# Mutating an antibody Fv against an arginine-rich zinc finger surface

The site on the YgiT-type zinc finger domain-containing protein from Limnochorda pilosa posed a problem of charge and shape. Long, positively charged arginines lay among short strands and a cysteine-bearing loop, and covering such polar groups costs energy unless new partners replace the displaced water.

Target sequence: MRCRCGGEQTLIHRDVVRSTTTGEEVRVGHVPHLICTRCGRTVLTPEMDRRVADAVAFAAERGATVLA

Starting Fv sequence: VH: QVQLVESGGGLIQPGGSLRLSCAVSGFTISSYYMTWVRQAPGKGLEWVSVIWLDGSTNYADSVVGRFTISRDNSKNTLYLQMNSLRAEDTAVYYCASMGYDSETGSEENYWGQGTLVTVSS VL: DIQMTQSPSTLSASVGDRVTITCRASQSIYDYLAWYQQKPGKAPKLLIYDADNLQSGVPSRFSGSGSGTEFTLTISSLQPDDFATYYCQQDGGSPPFTFGQGTKVDIK

Backbone model:
Amino acid sequence: MRCRCGGEQTLIHRDVVRSTTTGEEVRVGHVPHLICTRCGRTVLTPEMDRRVADAVAFAAERGATVLA
Amino acid sequence: QVQLVESGGGLIQPGGSLRLSCAVSGFTISSYYMTWVRQAPGKGLEWVSVIWLDGSTNYADSVVGRFTISRDNSKNTLYLQMNSLRAEDTAVYYCASMGYDSETGSEENYWGQGTLVTVSS
Amino acid sequence: DIQMTQSPSTLSASVGDRVTITCRASQSIYDYLAWYQQKPGKAPKLLIYDADNLQSGVPSRFSGSGSGTEFTLTISSLQPDDFATYYCQQDGGSPPFTFGQGTKVDIK
């Protein structure tokens, strides 16, 4: 995989923190990212972006602040 | 409380050498790509060099072969070795960090206040 | 190397005016363009990244637009604090990460 800077991307897992529409923080754990080994830019695939958004919406409905 | 502090500037004759340092606190320099940018008096900004996370480097055509960017991760310090200095190298030299933080979705952009290098006979 | 050309080189405007600065790249840089503000004696400050994203802490009167080879920085209502020189920079594709020559904004 190649970054926009020309560097190679590798898979890492890290938590993602997002805010709900009411300002509460939701942590989604162990989310796969592609990180560029050259410039450090990270991206989520469109699939992972959608899954994170769904997880945040689900947590907001239940008042939860941590998901795995 | 990120801080980048350049040092090592001064007056030097053409053909001389200087080594600039950029001491960094508040983040780990190996987690960002680090750059030198210079500005001649009364002139615009000129990108000089980058060192990438993997340690690879790139240089502007105006300095390639004369300048060397490097870092010491144990000291959290960026360097610019400048050899065969010319009058047109006279500038304020800034170190800067660039990076994208995917966790917060924001751009990281930090600059020092610069160190002046004057190349004059 | 990618040439970055700004226009105008200088401008004067009144407080409250809408100010537009343009930047042209000699070849497509997609949306990999940054805008910086620099005041005398100080380091540059990032305003806009990736053509249209406002940096945290920058007033909302600043906005960016464009893609490919044509880009615009807009100040919707000029304030006294906006007296400065503005630079565009291509910063994403490949080195060299060239800057435009700058646009000096003078305020009455």
């Amino acid at each position: 995989m190649r970054c926009r800077c020309g560097g190679e991307q590798t898979l890492i897992h890290r938590d993602v923190v997002r805010s709900t529409t009411t300002g509460e923080e939701v942590r989604v754990g162990h989310v796969p990212h592609l990180i560029c080994t050259r410039c450090g830019r990270t991206v989520l695939t469109p699939e992972m972006d959608r899954r994170v958004a769904d997880a945040v919406a689900f947590a907001a409905e239940r008042g939860a602040t941590v998901l795995a | 409380q990120v801080q980048l502090v350049e040092s090592g500037g001064g007056l030097i004759q053409p053909g001389g050498s200087l080594r600039l340092s950029c001491a960094v606190s508040g983040f780990t320099i190996s987690s960002y790509y680090m750059t030198w940018v210079r500005q001649a008096p009364g002139k615009g900004l000129e990108w000089v060099s980058v060192i990438w996370l993997d340690g690879s480097t790139n240089y502007a055509d105006s300095v390639v072969g004369r300048f060397t960017i490097s870092r010491d991760n144990s000291k959290n310090t960026l360097y610019l070795q400048m050899n065969s200095l010319r009058a047109e190298d006279t500038a304020v030299y800034y170190c800067a960090s660039m990076g994208y933080d995917s966790e917060t979705g924001s751009e990281e952009n930090y600059w020092g206040q610069g160190t002046l290098v004057t190349v004059s006979s | 190397d990618i040439q970055m050309t700004q226009s105008p080189s200088t401008l004067s405007a009144s407080v409250g005016d809408r100010v537009t600065i343009t930047c042209r790249a000699s070849q497509s840089i997609y949306d990999y363009l940054a805008w910086y503000q620099q005041k005398p004696g100080k380091a540059p400050k990032l305003l806009i990244y990736d053509a249209d994203n406002l940096q945290s802490g920058v007033p909302s009167r600043f906005s960016g637009s464009g893609s490919g080879t044509e880009f615009t920085l807009t100040i919707s209502s000029l304030q006294p604090d906006d007296f400065a020189t503005y630079y565009c920079q291509q910063d994403g594709g490949s080195p060299p990460f060239t800057f435009g020559q700058g646009t000096k904004v003078d305020i009455k």

All structures and binding outcomes were computed predictions, untested by experiment. Residues were numbered sequentially along each chain. Each round mutated the parent sequence, the best design up to that point.

## Heavy-chain W52V+N58S+S102D, light-chain D50G

Predicted affinity following these mutations turned out lower. In the parent sequence, heavy-chain W52 lay against target R38 and C39, heavy-chain N58 and S102 hydrogen-bonded to target R38 and T42 respectively, and light-chain D50 formed a salt bridge with target R4. The variant could not be placed reliably, so its contacts were unknown.

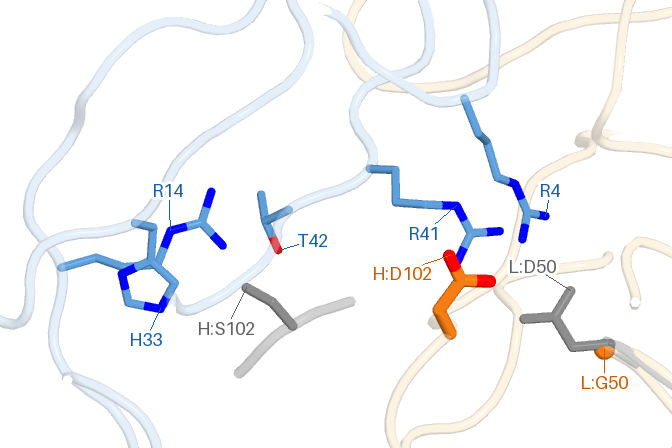
Heavy-chain S102D and light-chain D50G overlaid on the parent pose, with old side chains gray, new ones orange, and target R4, R41 and T42 blue. In every panel, a dashed line is a polar contact in that particular model; the text goes by what most predictions agree on, which may be fewer bonds.

## Heavy-chain S102Q, light-chain D50V

With S102Q+D50V made, binding was likely to be poorer. Valine removed the charge paired with target R4, and glutamine lengthened the side chain beside target T42. Either could have hurt, but no dependable pose emerged.

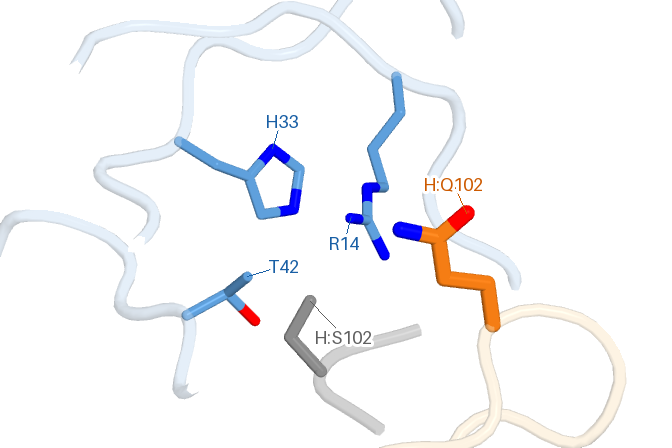
Heavy-chain S102Q overlaid on the parent pose, near target R14, H33 and T42.

## Heavy-chain L53A+Y100M+S102A

With L53A+Y100M+S102A, the modelled complex seemed more loosely bound. Heavy-chain L53 had covered target R38, C39 and G40, and heavy-chain Y100 had rested on target R41. Reduced packing and loss of the serine hydroxyl were plausible causes, although the new geometry was uncertain.

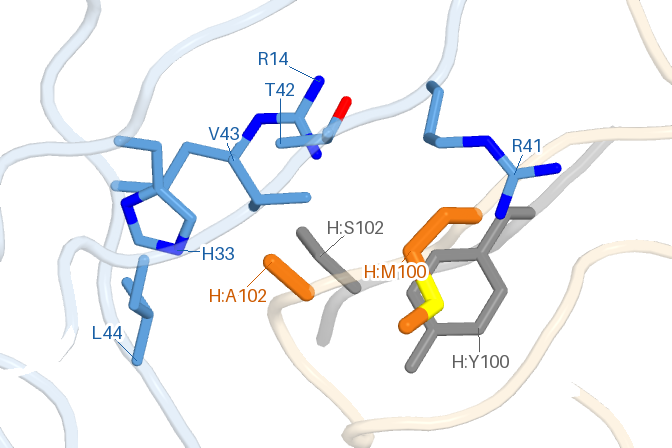
Heavy-chain Y100M+S102A near target R41, T42 and V43.

## Heavy-chain Y100M, light-chain Y32G+D50V+D91N

This variant was predicted to bind less avidly than the parent sequence. It gave up a ring and both acidic groups near target R4, along with the ring against target R41. No trustworthy pose showed which loss mattered.

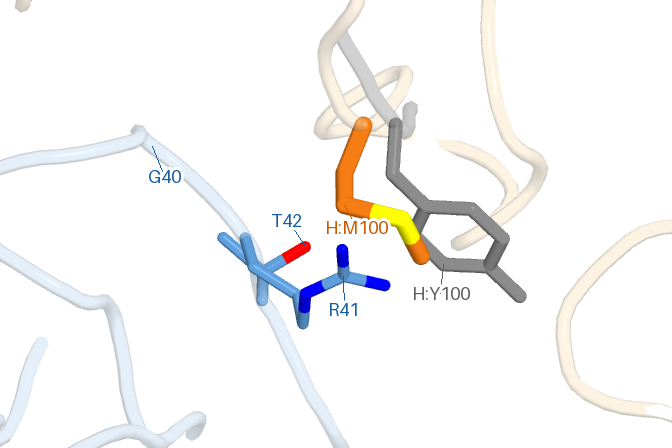
Heavy-chain Y100M beside target G40, R41 and T42.

## Heavy-chain D54N+S56G+S102A

Computed affinity following D54N+S56G+S102A came out lower. Heavy-chain D54 had leaned on target R38, which heavy-chain S56 only grazed. Removing the charge there, or the hydroxyl near target T42, may have been costly, but the new contacts remained unresolved.

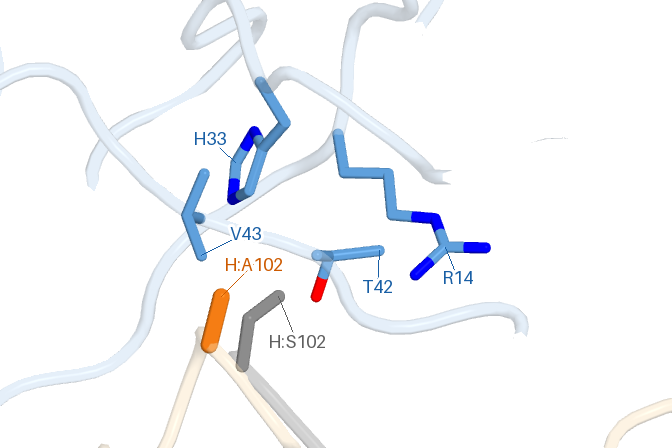
Heavy-chain S102A near target H33, T42 and V43.

## Heavy-chain Y33W+D54Y+S56R, light-chain D91E

After these mutations, binding was expected to be poorer. Heavy-chain Y33 had sat against target C39, with heavy-chain D54 and S56 beside target R38. Larger residues may have crowded this loop, and the added arginine may have repelled it, though no reliable pose supported either idea.

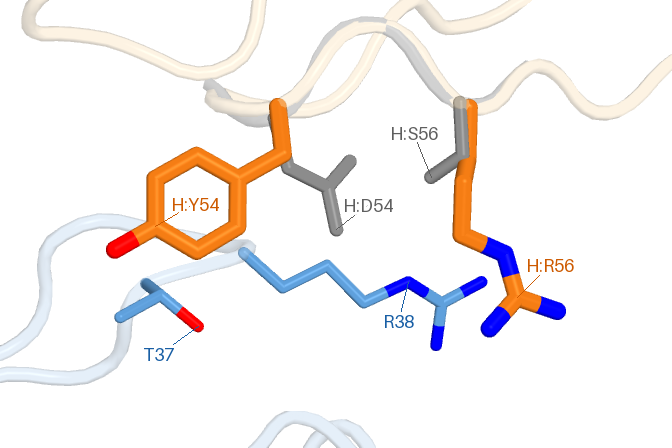
Heavy-chain D54Y+S56R overlaid on the parent pose, beside target T37 and R38.

## Heavy-chain Y100K+E103Q, light-chain G92Y

With this combination, the predicted complex appeared looser. Lysine replaced the ring on target R41, and glutamine neutralized the residue that had a backbone-mediated hydrogen bond to target R18. The placement was uncertain, but a more positive loop plausibly suited these arginines poorly.

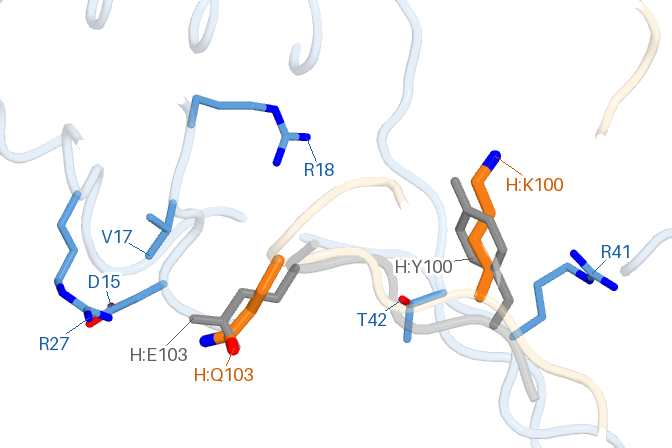
Heavy-chain Y100K+E103Q near target V17, R18, R41 and T42.

## Heavy-chain L53Y, light-chain G92D

The L53Y+G92D variant was expected to bind less avidly than the parent sequence. Heavy-chain L53 had shared a backbone hydrogen bond with target R38, while light-chain G92 hardly reached target R4. Tyrosine may have fitted the loop badly, though the variant gave no credible pose.

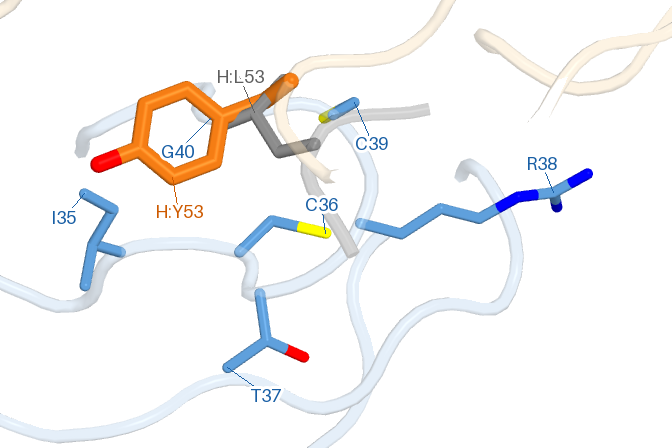
Heavy-chain L53Y beside target R38, C39 and G40.

## Heavy-chain E103S+G105A

Predicted affinity following E103S+G105A turned out higher, and both mutations were carried forward. Heavy-chain S103 kept the bond to target R18 and added a backbone-to-backbone hydrogen bond with target V17, while heavy-chain A105 brushed target R18.

Heavy-chain Y100 and S102 also gained hydrogen bonds to the backbone of target T42 and V43 respectively, although heavy-chain N58 lost its bond to target R38. CDR-H3, the third heavy-chain binding loop, apparently fitted the target strands better, even with an acidic residue gone.

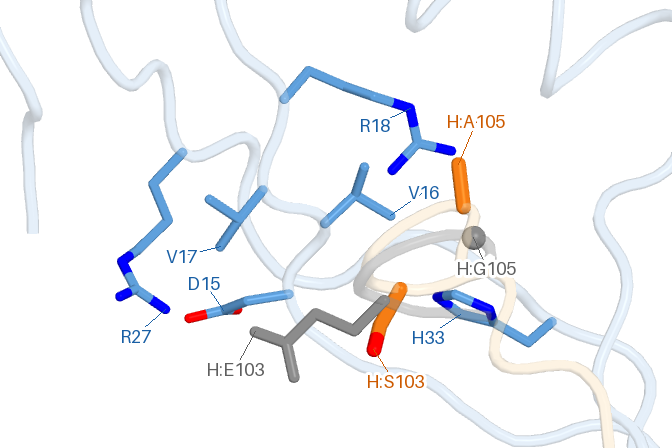
Heavy-chain E103S+G105A near target V16, V17 and R18.

## Heavy-chain L53H, light-chain Y32D+D91W

Once these mutations were made, predicted binding was poorer. In the new parent sequence, light-chain D91 formed a salt bridge with target R4, and light-chain Y32 lay against the same arginine. Disturbing these contacts or the leucine on target R38 to G40 could have been responsible, but the variant's pose was unclear.

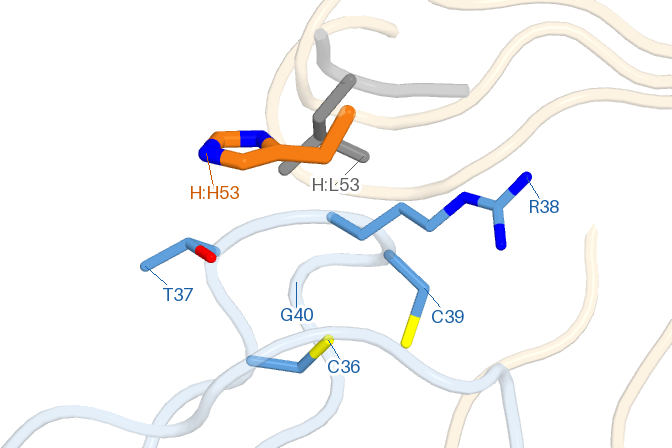
Heavy-chain L53H beside target R38, C39 and G40.

## Heavy-chain D54E+S102R, light-chain Y32N+G92E

With this set, the modelled complex seemed less tightly bound. Heavy-chain S102 had nestled against target T42, V43 and L44, hydrogen-bonding to target H33, T42 and V43. Arginine was probably too large there, although the accompanying mutations and an unreliable pose left the cause open.

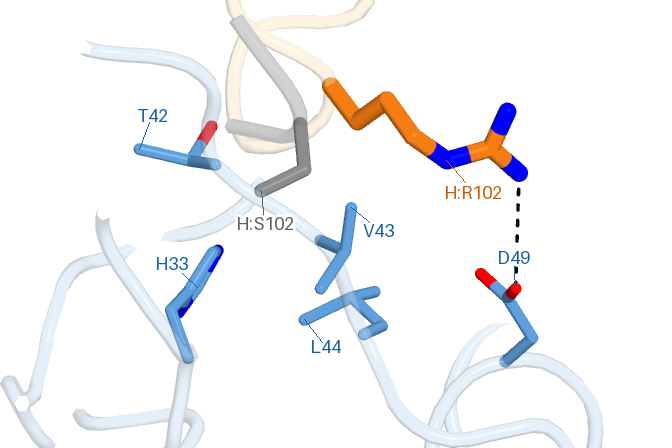
Heavy-chain S102R near target H33, T42, V43 and L44.

## Heavy-chain Y100N, light-chain D50Y

The Y100N+D50Y variant was predicted to bind far less avidly than the parent sequence. It removed both the ring against target R41 and the carboxylate paired with target R4. No convincing pose remained, but weakening the hold on both arginines could explain the large drop.

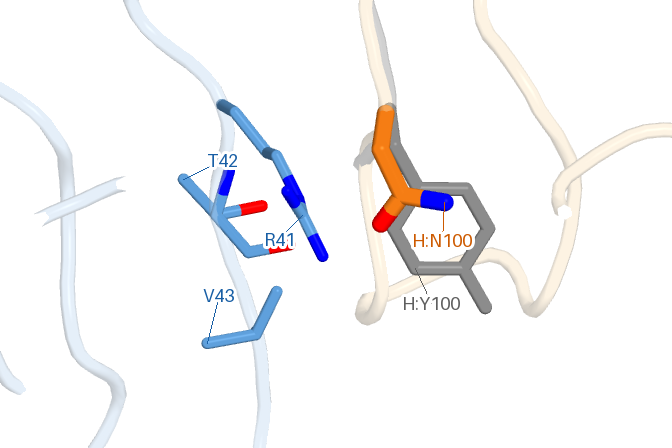
Heavy-chain Y100N beside target R41, T42 and V43.

## Heavy-chain S31D+G99K+T104V

Computed affinity following S31D+G99K+T104V rose, and the variant became the parent sequence. Heavy-chain G99 had only skimmed target R41, whereas lysine packed against target G40. Heavy-chain A105 also settled onto target R18, while heavy-chain positions 31 and 104 stayed marginal. The added packing may have helped, but no mutation was tested alone.

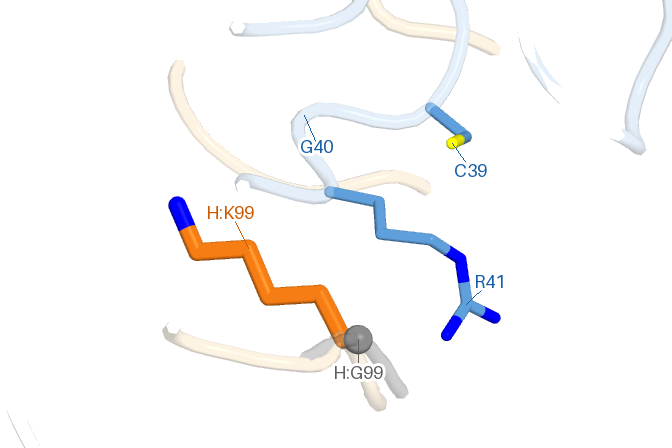
Heavy-chain G99K beside target C39, G40 and R41.

## Light-chain Y32I+Q55Y+S94L

With Y32I+Q55Y+S94L made, binding was expected to be better, and all three were kept. Light-chain I32 retained the packing on target R4, so a ring appeared unnecessary there. Light-chain L94 newly grazed target R4, C5, G6 and R38, light-chain Y55 made no lasting contact, and light-chain D91 lost its salt bridge. These contacts did not clearly explain the gain.

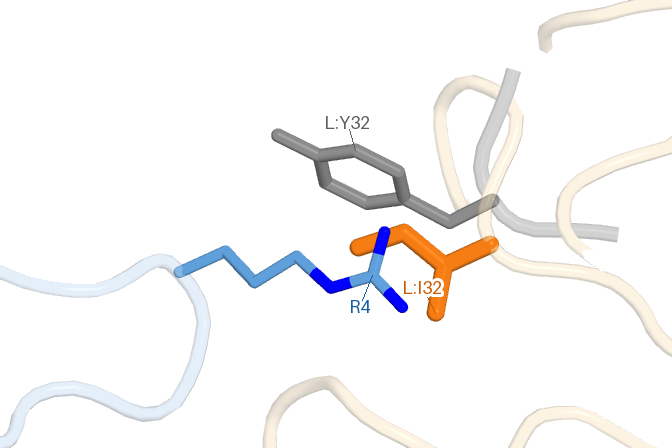
Light-chain Y32I beside target R4.

## Heavy-chain N58D, light-chain Y30S

With N58D+Y30S, the modelled complex seemed about as tightly bound, and the parent sequence was retained. Heavy-chain N58 had by then regained its hydrogen bond to target R38, and aspartate turned this into a salt bridge. The cost of stripping water from the charges may have offset their attraction. Light-chain position 30 had no steady contact either way.

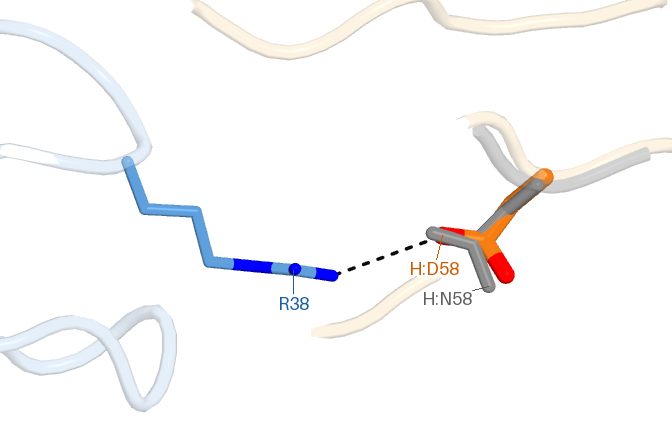
Heavy-chain N58D beside target R38.

## Heavy-chain N58D, light-chain D31N+F97V

This variant was predicted to bind less avidly than the parent sequence. The salt bridge to target R38 formed again, and neither light-chain position steadily touched the target before or after. The contacts left the decline unexplained, though an indirect effect on loop support or charge was possible.

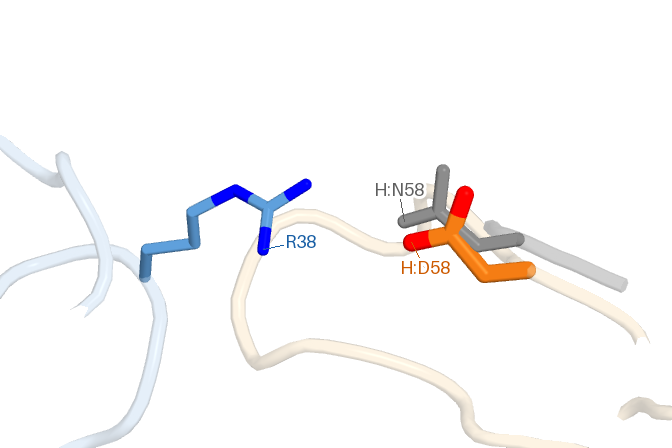
Heavy-chain N58D and target R38.

## Heavy-chain N58D+M98R, light-chain Y30S+G93K

Predicted affinity following these mutations turned out higher, and all were kept. Heavy-chain D58 again paired with target R38. The other new residues made no steady contact, and light-chain G93K ended a faint touch on target R4 and C5. Since N58D+Y30S alone had changed little, the gain apparently required M98R, G93K or both, for reasons the contacts did not reveal.

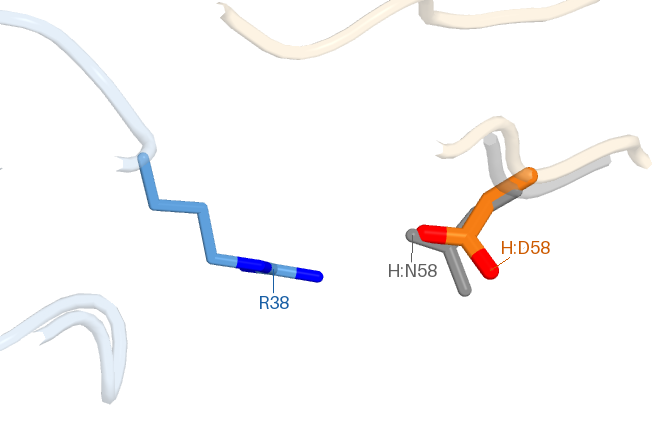
Heavy-chain N58D near target R38.

## The final design

Final Fv sequence: VH: QVQLVESGGGLIQPGGSLRLSCAVSGFTISDYYMTWVRQAPGKGLEWVSVIWLDGSTDYADSVVGRFTISRDNSKNTLYLQMNSLRAEDTAVYYCASRKYDSSVASEENYWGQGTLVTVSS VL: DIQMTQSPSTLSASVGDRVTITCRASQSISDILAWYQQKPGKAPKLLIYDADNLYSGVPSRFSGSGSGTEFTLTISSLQPDDFATYYCQQDGKLPPFTFGQGTKVDIK

The best design combined heavy-chain S31D+N58D+M98R+G99K+E103S+T104V+G105A with light-chain Y30S+Y32I+Q55Y+G93K+S94L. Its predicted binding was far better than that of the starting Fv, and its interface was modelled with confidence.

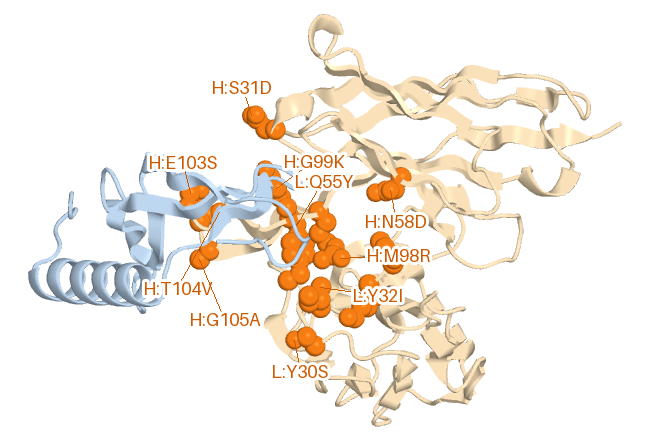
The final complex, with the target pale blue, the binder pale orange and mutated side chains as orange spheres.

## What the target wanted from a binder

The predictions favored a CDR-H3 that hydrogen-bonded to the target's strand backbone. Heavy-chain Y100 supplied a ring against target R41, heavy-chain S102 a small polar side chain beside target H33 and T42, and heavy-chain S103 and A105 compact residues at target V17 and R18. On the neighboring loop, heavy-chain Y33, W52 and L53 provided aromatic and aliphatic packing around target R38 and C39, while the long heavy-chain K99 reached target G40.

Charge appeared to matter by position, since some improved designs added lysine or arginine. Light-chain D50 ended up paired with target R4 and R41, with hydrophobic light-chain I32 also against R4. Heavy-chain position 58 accepted either asparagine or aspartate opposite target R38.

The predictions disfavored variants that replaced heavy-chain L53, Y100 or S102 or light-chain D50, or that put bulky and basic residues at heavy-chain positions 54 and 56. Because those mutations always came in groups, they suggested residues to preserve without proving any one essential.